# A nanobody against an Amycolatopsis STAS domain protein

Target sequence: MPSHENASAGSSADDSLVVARRHIDGVTVLTVTGEVDLLTVADFTAALGSVPPGPLALDLTGVTFLDSSGINAILRASGKVEAAGDRLLVIADIADETDTVGRPLRLSGADELLTFAPSVTAALARLR

Starting nanobody (VHH): QVQLVESGGGLVQAGGSLTLSCVASGRTDSINAMGWFRQAPGKEREFVAAISWEGGITNYADSVKGRFTISRDDAKNTVYLQMNSLKPEETAVYYCAALAVDEYEEVIRVKTYWGQGTQVTVSS

Predicted complex (target, then binder):
């Protein structure tokens, strides 16, 4: 991926959040990398809102920090997708007690409101 | 290629007020949010407040809600942090941060740029 930073000018800036969108067999796949927190949640929410109607696979395996603001954004996105008659599947390791995403989801109780898949491939098989 | 310059720090008595400013320059058309973090000696940097460009949505750390107000001046690419009822434990270096958003071929990248910081000292 190209970078807007010159090596000499941009040594003080790092990607805080990256959201990649793909469309595969009628399913939108969002792959999220980095931090979802009070600083980045507006951009995360905007990325979720840009998804066209249809089934959504939300790949959170690259997320390194997830707080309550990010969890709330995911729950709102899930509600919107399901209200439209579609499904949202979250890719995260919910079983790992130390997982950066699974742990806060479980501690908040949000895991009871979401559906999970172990991989993008598994999610696509269920959403096609 | 975003540069941030903080100003407005200084010494203030407990219970006093102070306004911090942060001016952004360079490739500012990609800035999507700006905010403030602080770092007290021996502590990790912590979030204080942020304001988004779209919608003007503000977020605050629980410890500063009701006392601090973040605002912006689009014409000057400047954000302000009004700090009221300051407490000695809020002594720290305050850092401005800017989130720049770039979208290329279905990839959205959010980069964070940092200022060099401005010292705020709250005396008893």
């Amino acid at each position: 991926m190209p970078s807007h930073e010159n090596a000499s000018a941009g040594s003080s800036a790092d990607d805080s959040l990256v959201v990649a969108r793909r469309h595969i067999d009628g399913v939108t796949v969002l792959t999220v990398t980095g931090e979802v927190d009070l600083l980045t949640v507006a951009d995360f929410t905007a990325a979720l809102g840009s998804v066209p109607p249809g089934p959504l696979a939300l790949d959170l395996t690259g997320v390194t920090f997830l707080d309550s603001s990010g969890i709330n954004a995911i729950l709102r996105a899930s509600g919107k997708v399901e209200a439209a008659g579609d499904r949202l599947l979250v890719i995260a390791d919910i079983a790992d007690e130390t997982d950066t995403v699974g742990r806060p989801l479980r501690l908040s109780g949000a895991d009871e409101l979401l559906t999970f898949a172990p991989s993008v491939t598994a999610a696509l098989a269920r959403l096609r | 290629q975003v540069q941030l310059v903080e100003s407005g720090g200084g010494l203030v008595q407990a219970g006093g007020s102070l306004t911090l400013s942060c001016v952004a320059s360079g490739r500012t058309d990609s800035i999507n949010a700006m905010g403030w973090f602080r770092q007290a000696p021996g502590k990790e940097r912590e979030f204080v407040a942020a304001i988004s460009w779209e919608g003007g949505i503000t977020n605050y750390a629980d410890s500063v809600k009701g006392r601090f107000t973040i605002s912006r001046d689009d014409a000057k690419n400047t954000v302000y942090l009004q700090m009221n009822s300051l407490k000695p434990e809020e002594t720290a270096v305050y850092y401005c941060a800017a989130l720049a958003v770039d979208e290329y071929e279905e990839v959205i990248r959010v980069k964070t740029y940092w200022g060099q910081g401005t010292q705020v000292t709250v005396s008893s």

The target is a STAS domain-containing protein from an unclassified Amycolatopsis, possibly just one domain of it. The site includes a strand running from target Ser12 to Arg21 and a loop and helix carrying target Leu38, Leu39, Thr40 and Asp43.

The nanobody's third binding loop, CDR3, pairs with that strand through backbone hydrogen bonds from Glu106, Ile108, Val110 and Thr112. Binder Phe37, Phe47, Asn59 and Leu99 cover the two target leucines, while Asn32 in CDR1 hydrogen-bonds to target Asp43. Numbering is sequential along each chain and follows no antibody scheme.

All structures and binding outcomes here are computed, and none is measured in the laboratory. Each round makes replacements in the parent, the best binder so far.

## The CDR3 strand and its neighbors

How does the binder compare with the parent after Ser52 to Thr and Val110 to Arg?

It probably underperforms by a wide margin, and no reliable complex is predicted. In the parent, Ser52 has no lasting contact, while Val110 bonds to the backbone of target Ser16 and Leu17 and rests against target Leu17 and Asp43. A long, charged arginine may fit that partly nonpolar space poorly despite the nearby aspartate, though neither replacement is tested alone. The parent stays.

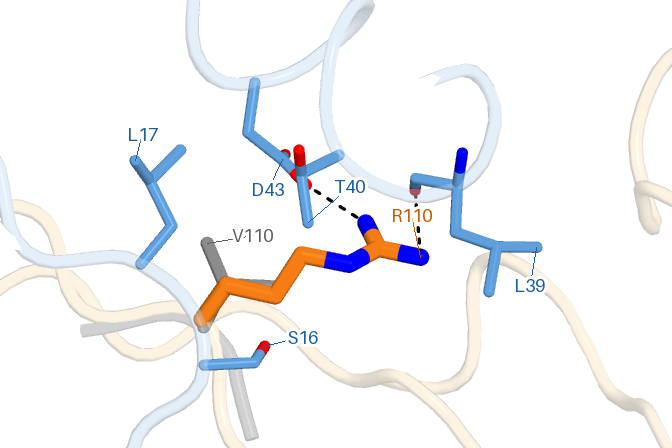
Val110 to Arg near target Leu17 and Asp43, with the old side chain gray, the new one orange and target residues blue. Dashes in these pictures mark polar contacts in a single prediction; the description keeps to bonds found in a majority of the models.

How would Asn32 to Val, Ile108 to Val and Thr112 to Ile change the interaction?

They are predicted to weaken it, and are dropped. Val32 cannot make asparagine's hydrogen bond to target Asp43, and Val108 keeps its backbone pairing but no longer reaches target Ala47. Ile112 leans on target Ser16 and Leu39, giving up the hydrogen bonds to target Asp14 and Ser16. The binder also shifts, and its Leu99 leaves target Leu39. Any of these losses could contribute.

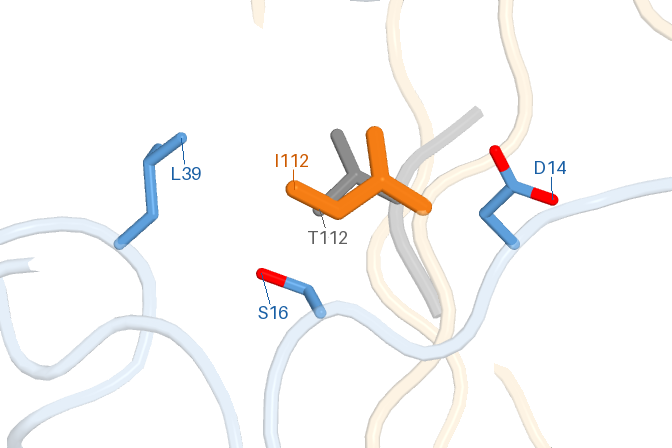
Thr112 to Ile beside target Asp14, Ser16 and Leu39.

Is binding stronger or weaker after Asp102 to Gly, Glu106 to Pro and Thr112 to Asn?

Far weaker in the prediction, with the binder's placement uncertain, so the parent stands. Asp102 has no regular partner, but Glu106 holds target Arg21 through both backbone pairing and a salt bridge. Proline has neither a backbone NH nor a charge, which makes it a plausible cause. Asn112 may also disturb the hydrogen bonds that threonine makes.

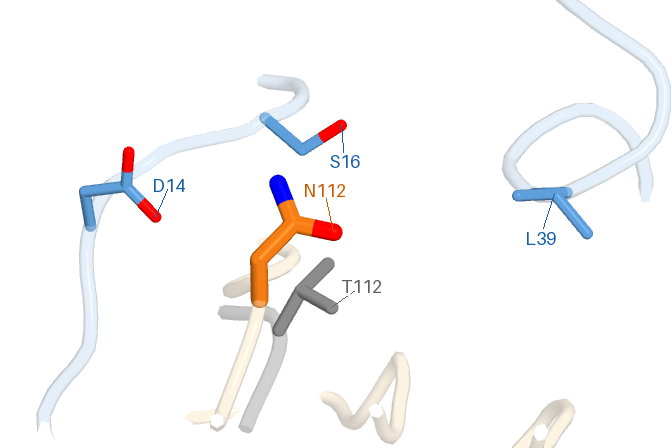
Thr112 to Asn beside target Asp14, Ser16 and Leu39.

Do Asn59 to Lys and Val107 to Ala improve affinity?

No, predicted affinity drops sharply, and both are discarded. No dependable bound structure emerges, but in the parent Asn59 lies against target Leu38 and Val107 against target Ala20. Lysine would put a charge by a hydrophobic side chain, and alanine offers less surface and favors strands less than valine does.

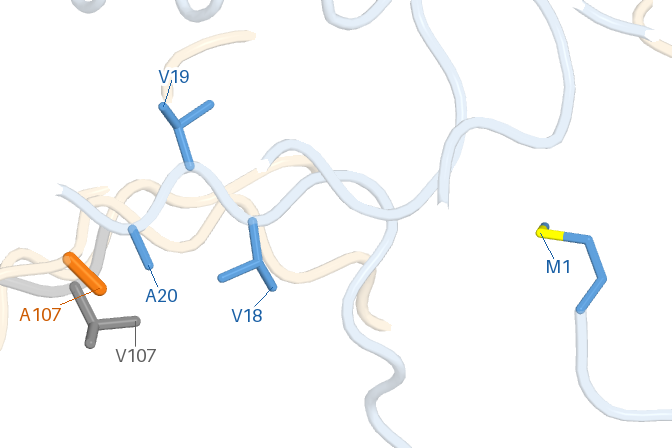
Val107 to Ala near target Val18, Val19 and Ala20.

## The two ends of the paired strand

How does a binder with Asp102 to Asn, Lys111 to Arg and Thr112 to Arg perform?

It probably matches the parent in predicted binding, so the parent is retained. Position 102 still has no steady contact. Arg111 preserves the salt bridge to target Asp15, while its packing moves from target Asp14 and Asp15 to Ala13. Arg112 keeps both of threonine's hydrogen bonds and adds a salt bridge to target Glu35. The extra charge pair brings the set no net gain, perhaps because water competes for such groups.

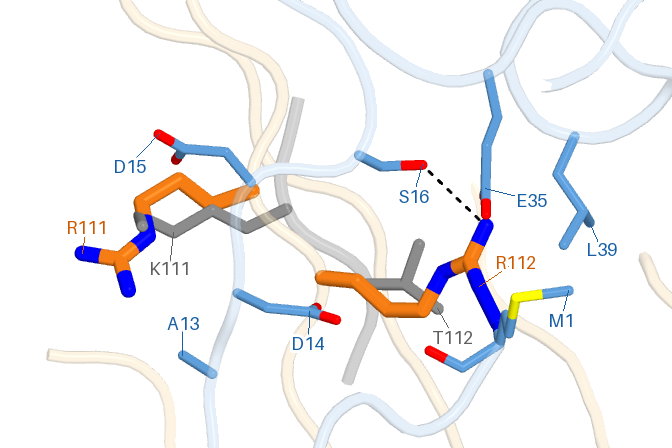
Thr112 to Arg and Lys111 to Arg with target Ala13, Asp14, Asp15, Ser16 and Glu35.

What would Val107 to Pro and Tyr113 to Asn do to the interaction?

They are expected to weaken it greatly, and neither is kept. The binder can no longer be placed with confidence. Val107, which touches target Ala20, sits between two backbone-paired residues, where proline could distort the strand. Asn113 also lacks the ring that tyrosine offers to target Ala13.

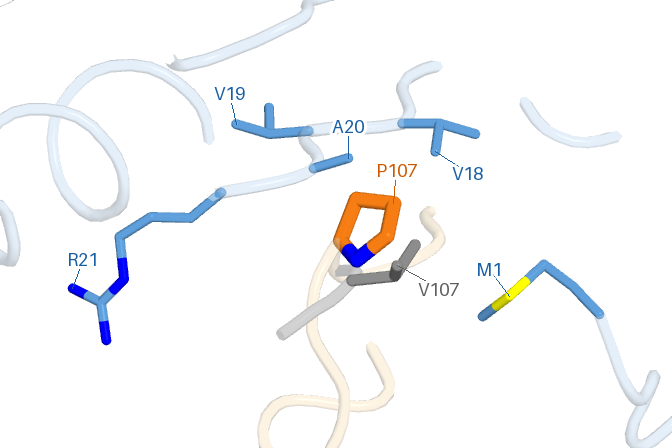
Val107 to Pro, laid onto the parent's pose, near target Val19, Ala20 and Arg21.

Is binding better or worse with Lys111 to Asn and Tyr113 to Lys?

Worse, as modelled, so the parent continues. Asn111 still lies against target Asp14 and Asp15, but a neutral hydrogen bond replaces the salt bridge to the latter. Lys113 loses tyrosine's contact with target Ala13 and finds no other. Each side chain gives something up, and their shares cannot be separated.

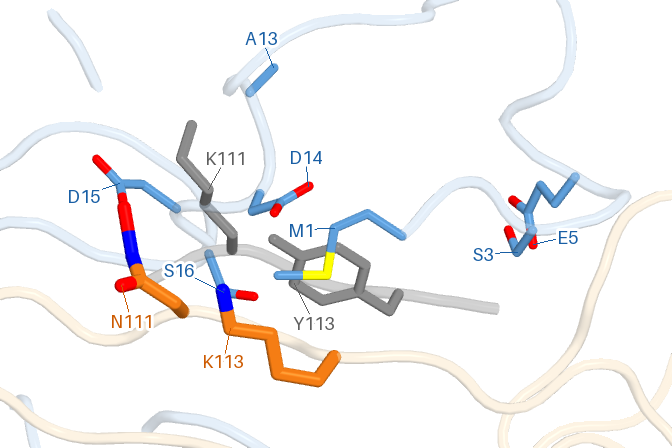
Lys111 to Asn and Tyr113 to Lys near target Ala13, Asp14 and Asp15.

Does affinity rise with Leu99 to Ile, Glu106 to Gly and Thr112 to Asn?

No, computed affinity falls, and the set is dropped. With no trustworthy complex, the parent offers the only clues. Gly106 removes the charge facing target Arg21 and may loosen the strand. Ile99 reshapes the side chain meeting target Leu39 and Thr40, and Asn112 alters the partner of target Ser16.

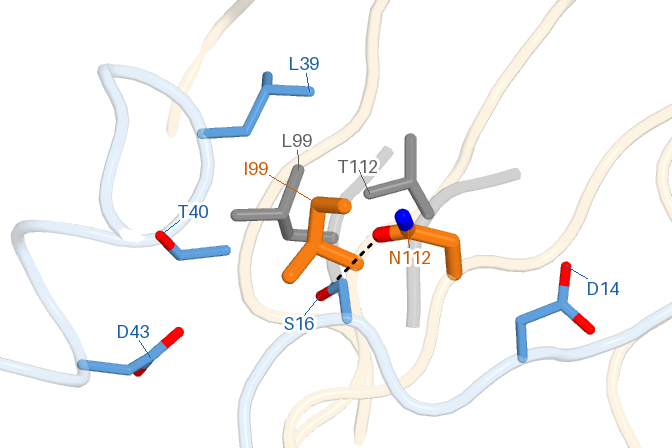
Thr112 to Asn and Leu99 to Ile near target Asp14, Ser16, Leu39 and Thr40.

How does the binder fare against the parent with Val107 to Asn and Arg109 to Lys?

It is predicted to fall far behind, with no settled binding position, and the parent stays. Asparagine puts a polar group where valine meets target Ala20. Lysine keeps the charge that Arg109 presents to target Asp15, but may not reproduce its geometry or its packing against target Val18.

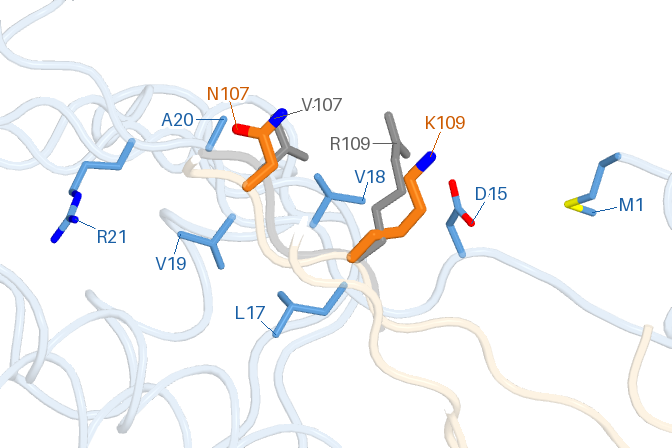
Arg109 to Lys and Val107 to Asn near target Asp15, Val18 and Ala20.

## The face toward the target helix

How would Asn32 to His, Leu99 to Asp and Tyr113 to Val affect the interaction?

They would weaken it severely, according to the prediction, and are not carried forward. The bound arrangement is unresolved. Asp99 is a reasonable suspect, since it places a negative charge where leucine covers target Leu39 and Thr40, close to the acidic target Asp43. The other replacements could disturb contacts with target Asp43 and Ala13.

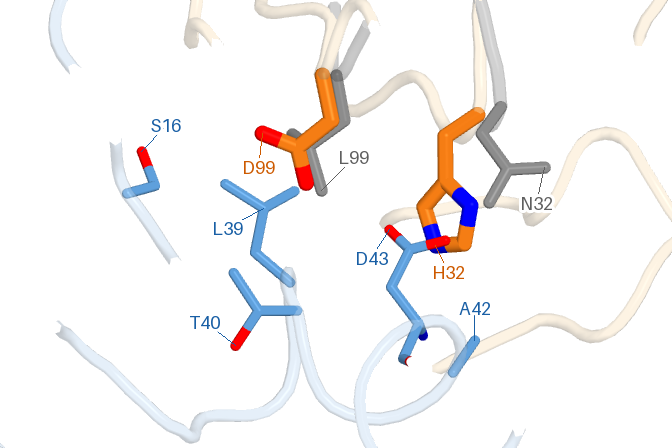
Leu99 to Asp and Asn32 to His, laid onto the parent's pose, near target Leu39, Thr40 and Asp43.

With Leu99 to Tyr, Ile108 to Gly and Lys111 to Tyr, does the nanobody hold the target more or less tightly than the parent does?

Much less tightly, as computed, so the parent remains. No convincing complex forms. Gly108 removes the side chain that reaches target Ala47, Tyr111 removes the charge facing target Asp15, and Tyr99 may crowd target Leu39 and Thr40. Several parts of the interface probably suffer at once.

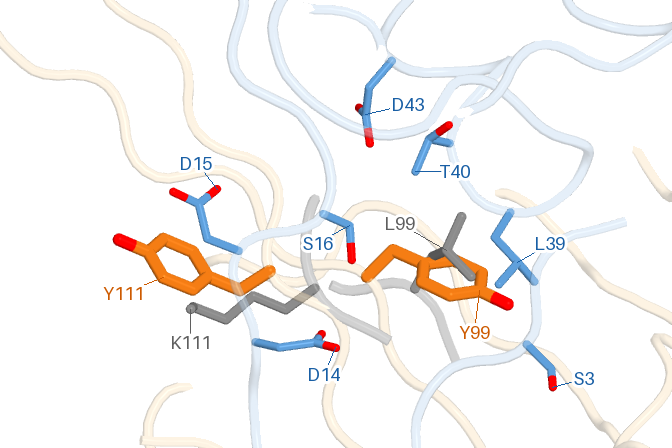
Leu99 to Tyr and Lys111 to Tyr near target Asp14, Asp15, Leu39 and Thr40.

Do Ile108 to Leu and Val110 to Leu improve affinity?

Yes, predicted affinity improves, and this design becomes the parent. Both positions keep their backbone hydrogen bonds. Leu110 retains the contacts with target Leu17 and Asp43 and also reaches target Thr40, whereas Leu108 loses touch with target Ala47. Fuller packing at 110 is the likelier explanation, though the two arrive together.

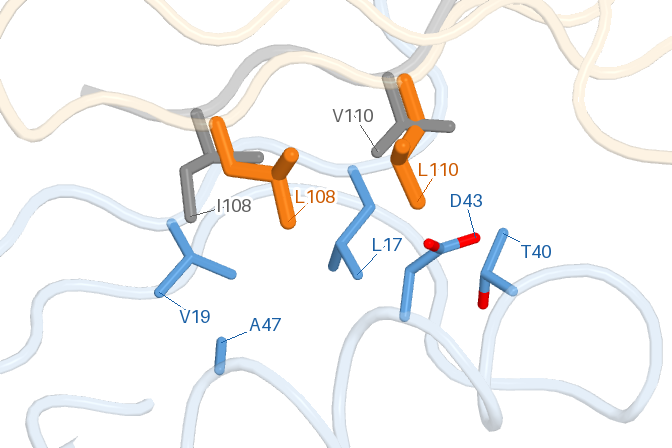
Val110 to Leu and Ile108 to Leu with target Leu17, Val19, Thr40, Asp43 and Ala47.

How does the binder compare with this parent after Ala33 to Arg and Val101 to Pro?

It probably outperforms it in predicted binding, and takes over as parent. Ala33 only grazes target Leu39, while Arg33 lies against that residue, hydrogen-bonds to its backbone and forms a salt bridge with target Asp43. Pro101, like valine, merely brushes target Asp43. Elsewhere, binder Arg109 gains packing with target Asp15, and binder Leu99 leaves target Thr40. The contacts point to Arg33, although proline could help by stiffening CDR3.

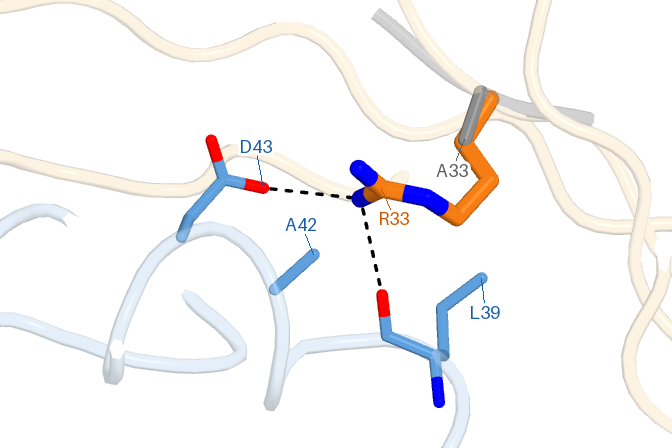
Ala33 to Arg beside target Leu39, Ala42 and Asp43.

## Around target Arg21 and binder CDR1

How would Glu106 to Tyr, Val107 to Pro and Arg109 to Lys change the interaction?

They are predicted to weaken it drastically, and all are discarded. The binder has no well-defined place on the target. Tyrosine cannot form the salt bridge to target Arg21, proline may bend the paired strand, and lysine may fit target Asp15 and Val18 less well than arginine.

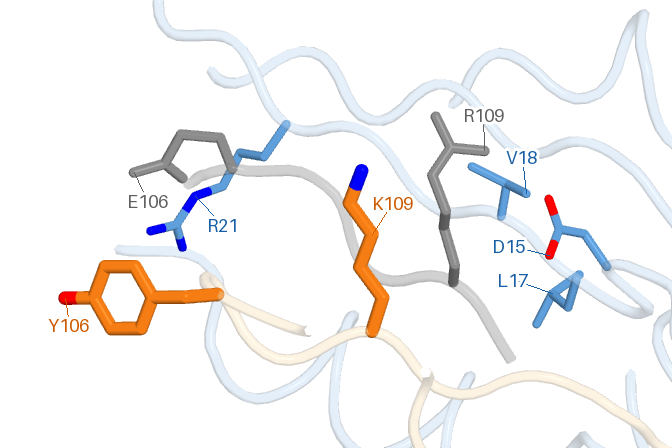
Glu106 to Tyr and Arg109 to Lys, laid onto the parent's pose, near target Asp15, Val18 and Arg21.

Is binding better or worse after Asp29 to Ser and Glu106 to Asp?

Far worse in the prediction, so the parent is unchanged. Position 29 has no lasting contact before or after, and Asp106 keeps glutamate's backbone bond, packing and salt bridge with target Arg21. The contacts do not explain this result.

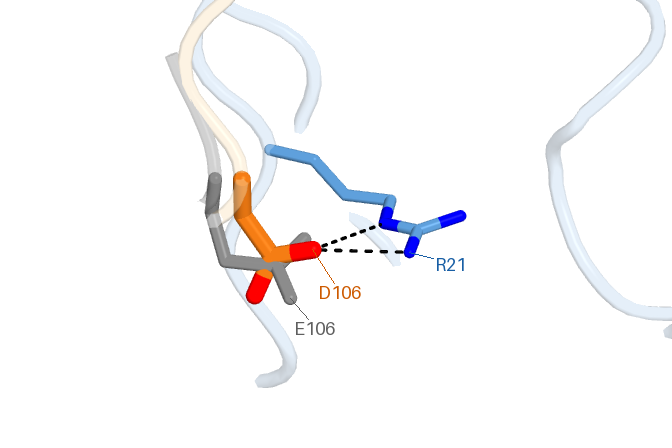
Glu106 to Asp beside target Arg21.

Does affinity improve with Arg33 to Val, Thr112 to Asn and Tyr113 to Gly?

No, predicted affinity falls steeply, with no reliable complex, and the parent is kept. Val33 cannot supply arginine's salt bridge to target Asp43 or its hydrogen bond to the backbone of target Leu39. Asn112 may upset the bonds to target Asp14 and Ser16, and Gly113 has no side chain to lay against target Ala13. Any of the three could contribute.

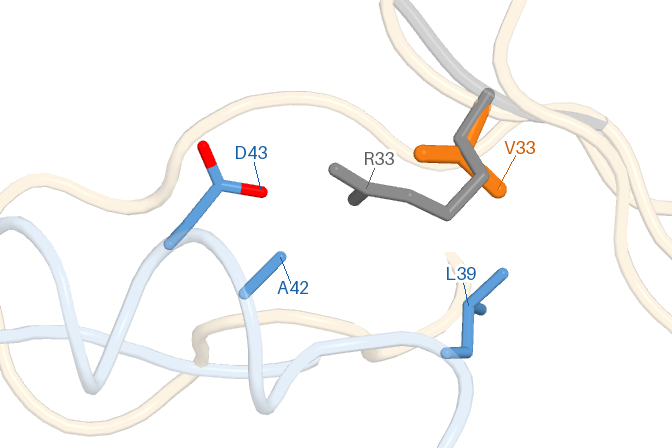
Arg33 to Val, laid onto the parent's pose, near target Leu39, Ala42 and Asp43.

How does the binder measure up to the parent with Asn32 to Arg, Ala100 to Val and Glu106 to Asp?

It probably outperforms the parent in modelled binding, and all three are kept. Arg32 turns the hydrogen bond to target Asp43 into a salt bridge, joining binder Arg33 there. Val100, like alanine, has no steady contact, Asp106 holds target Arg21 as before, and binder Arg109 loses its packing against target Asp15 but keeps the salt bridge. Arg32 is the most visible explanation, though it is not tested alone. Asp106 appears in both a large loss and a gain, so its own effect remains unclear.

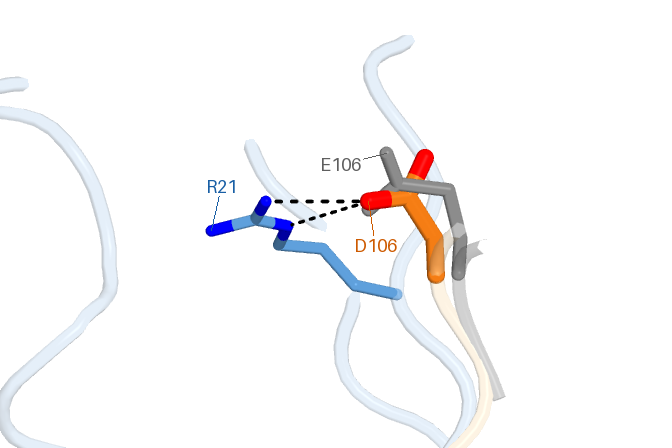
Glu106 to Asp in this round's design, with target Arg21.

## The whole interface

That last design is the best overall, with a confidently modelled interface and far better predicted binding than the start. It carries Asn32 to Arg, Ala33 to Arg, Ala100 to Val, Val101 to Pro, Glu106 to Asp, Ile108 to Leu and Val110 to Leu.

Final sequence: QVQLVESGGGLVQAGGSLTLSCVASGRTDSIRRMGWFRQAPGKEREFVAAISWEGGITNYADSVKGRFTISRDDAKNTVYLQMNSLKPEETAVYYCAALVPDEYEDVLRLKTYWGQGTQVTVSS

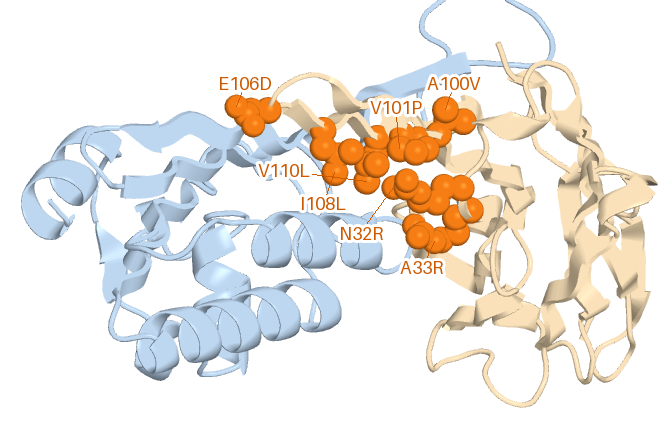
The final complex, with the target pale blue, the binder pale orange and side chains that differ from the start as orange spheres.

In this complex the framework also meets the target's N-terminus. Binder Gln39, Arg45 and Tyr95 touch target Met1, binder Gln3 touches target Ser11, and binder Trp114 rests on target Pro2 and bonds to the backbone of target Ser12. Binder Lys111 is no longer among the steady contacts.

What does this target want from a binder?

The predictions favor a CDR3 that pairs with the target strand through the backbone at binder positions 106, 108, 110 and 112. Along it, the favored designs have an acidic residue at 106 for target Arg21, valine at 107, leucines at 108 and 110, arginine at 109 for target Asp15, and tyrosine at 113. Lysine or arginine appears acceptable at 111, as does threonine or arginine at 112. Beside the strand, the predictions favor hydrophobic cover for target Leu38 and Leu39 from binder Phe37, Phe47 and Leu99, with binder arginines at 32 and 33 facing target Asp43.

They disfavor designs with proline or glycine at binder positions 106 to 108, a charge at 99 or 110, a smaller or polar residue at 107, lysine at 109, a neutral residue at 111, or asparagine or isoleucine at 112. Because every round combines replacements, each of these preferences is an inference from sets of changes.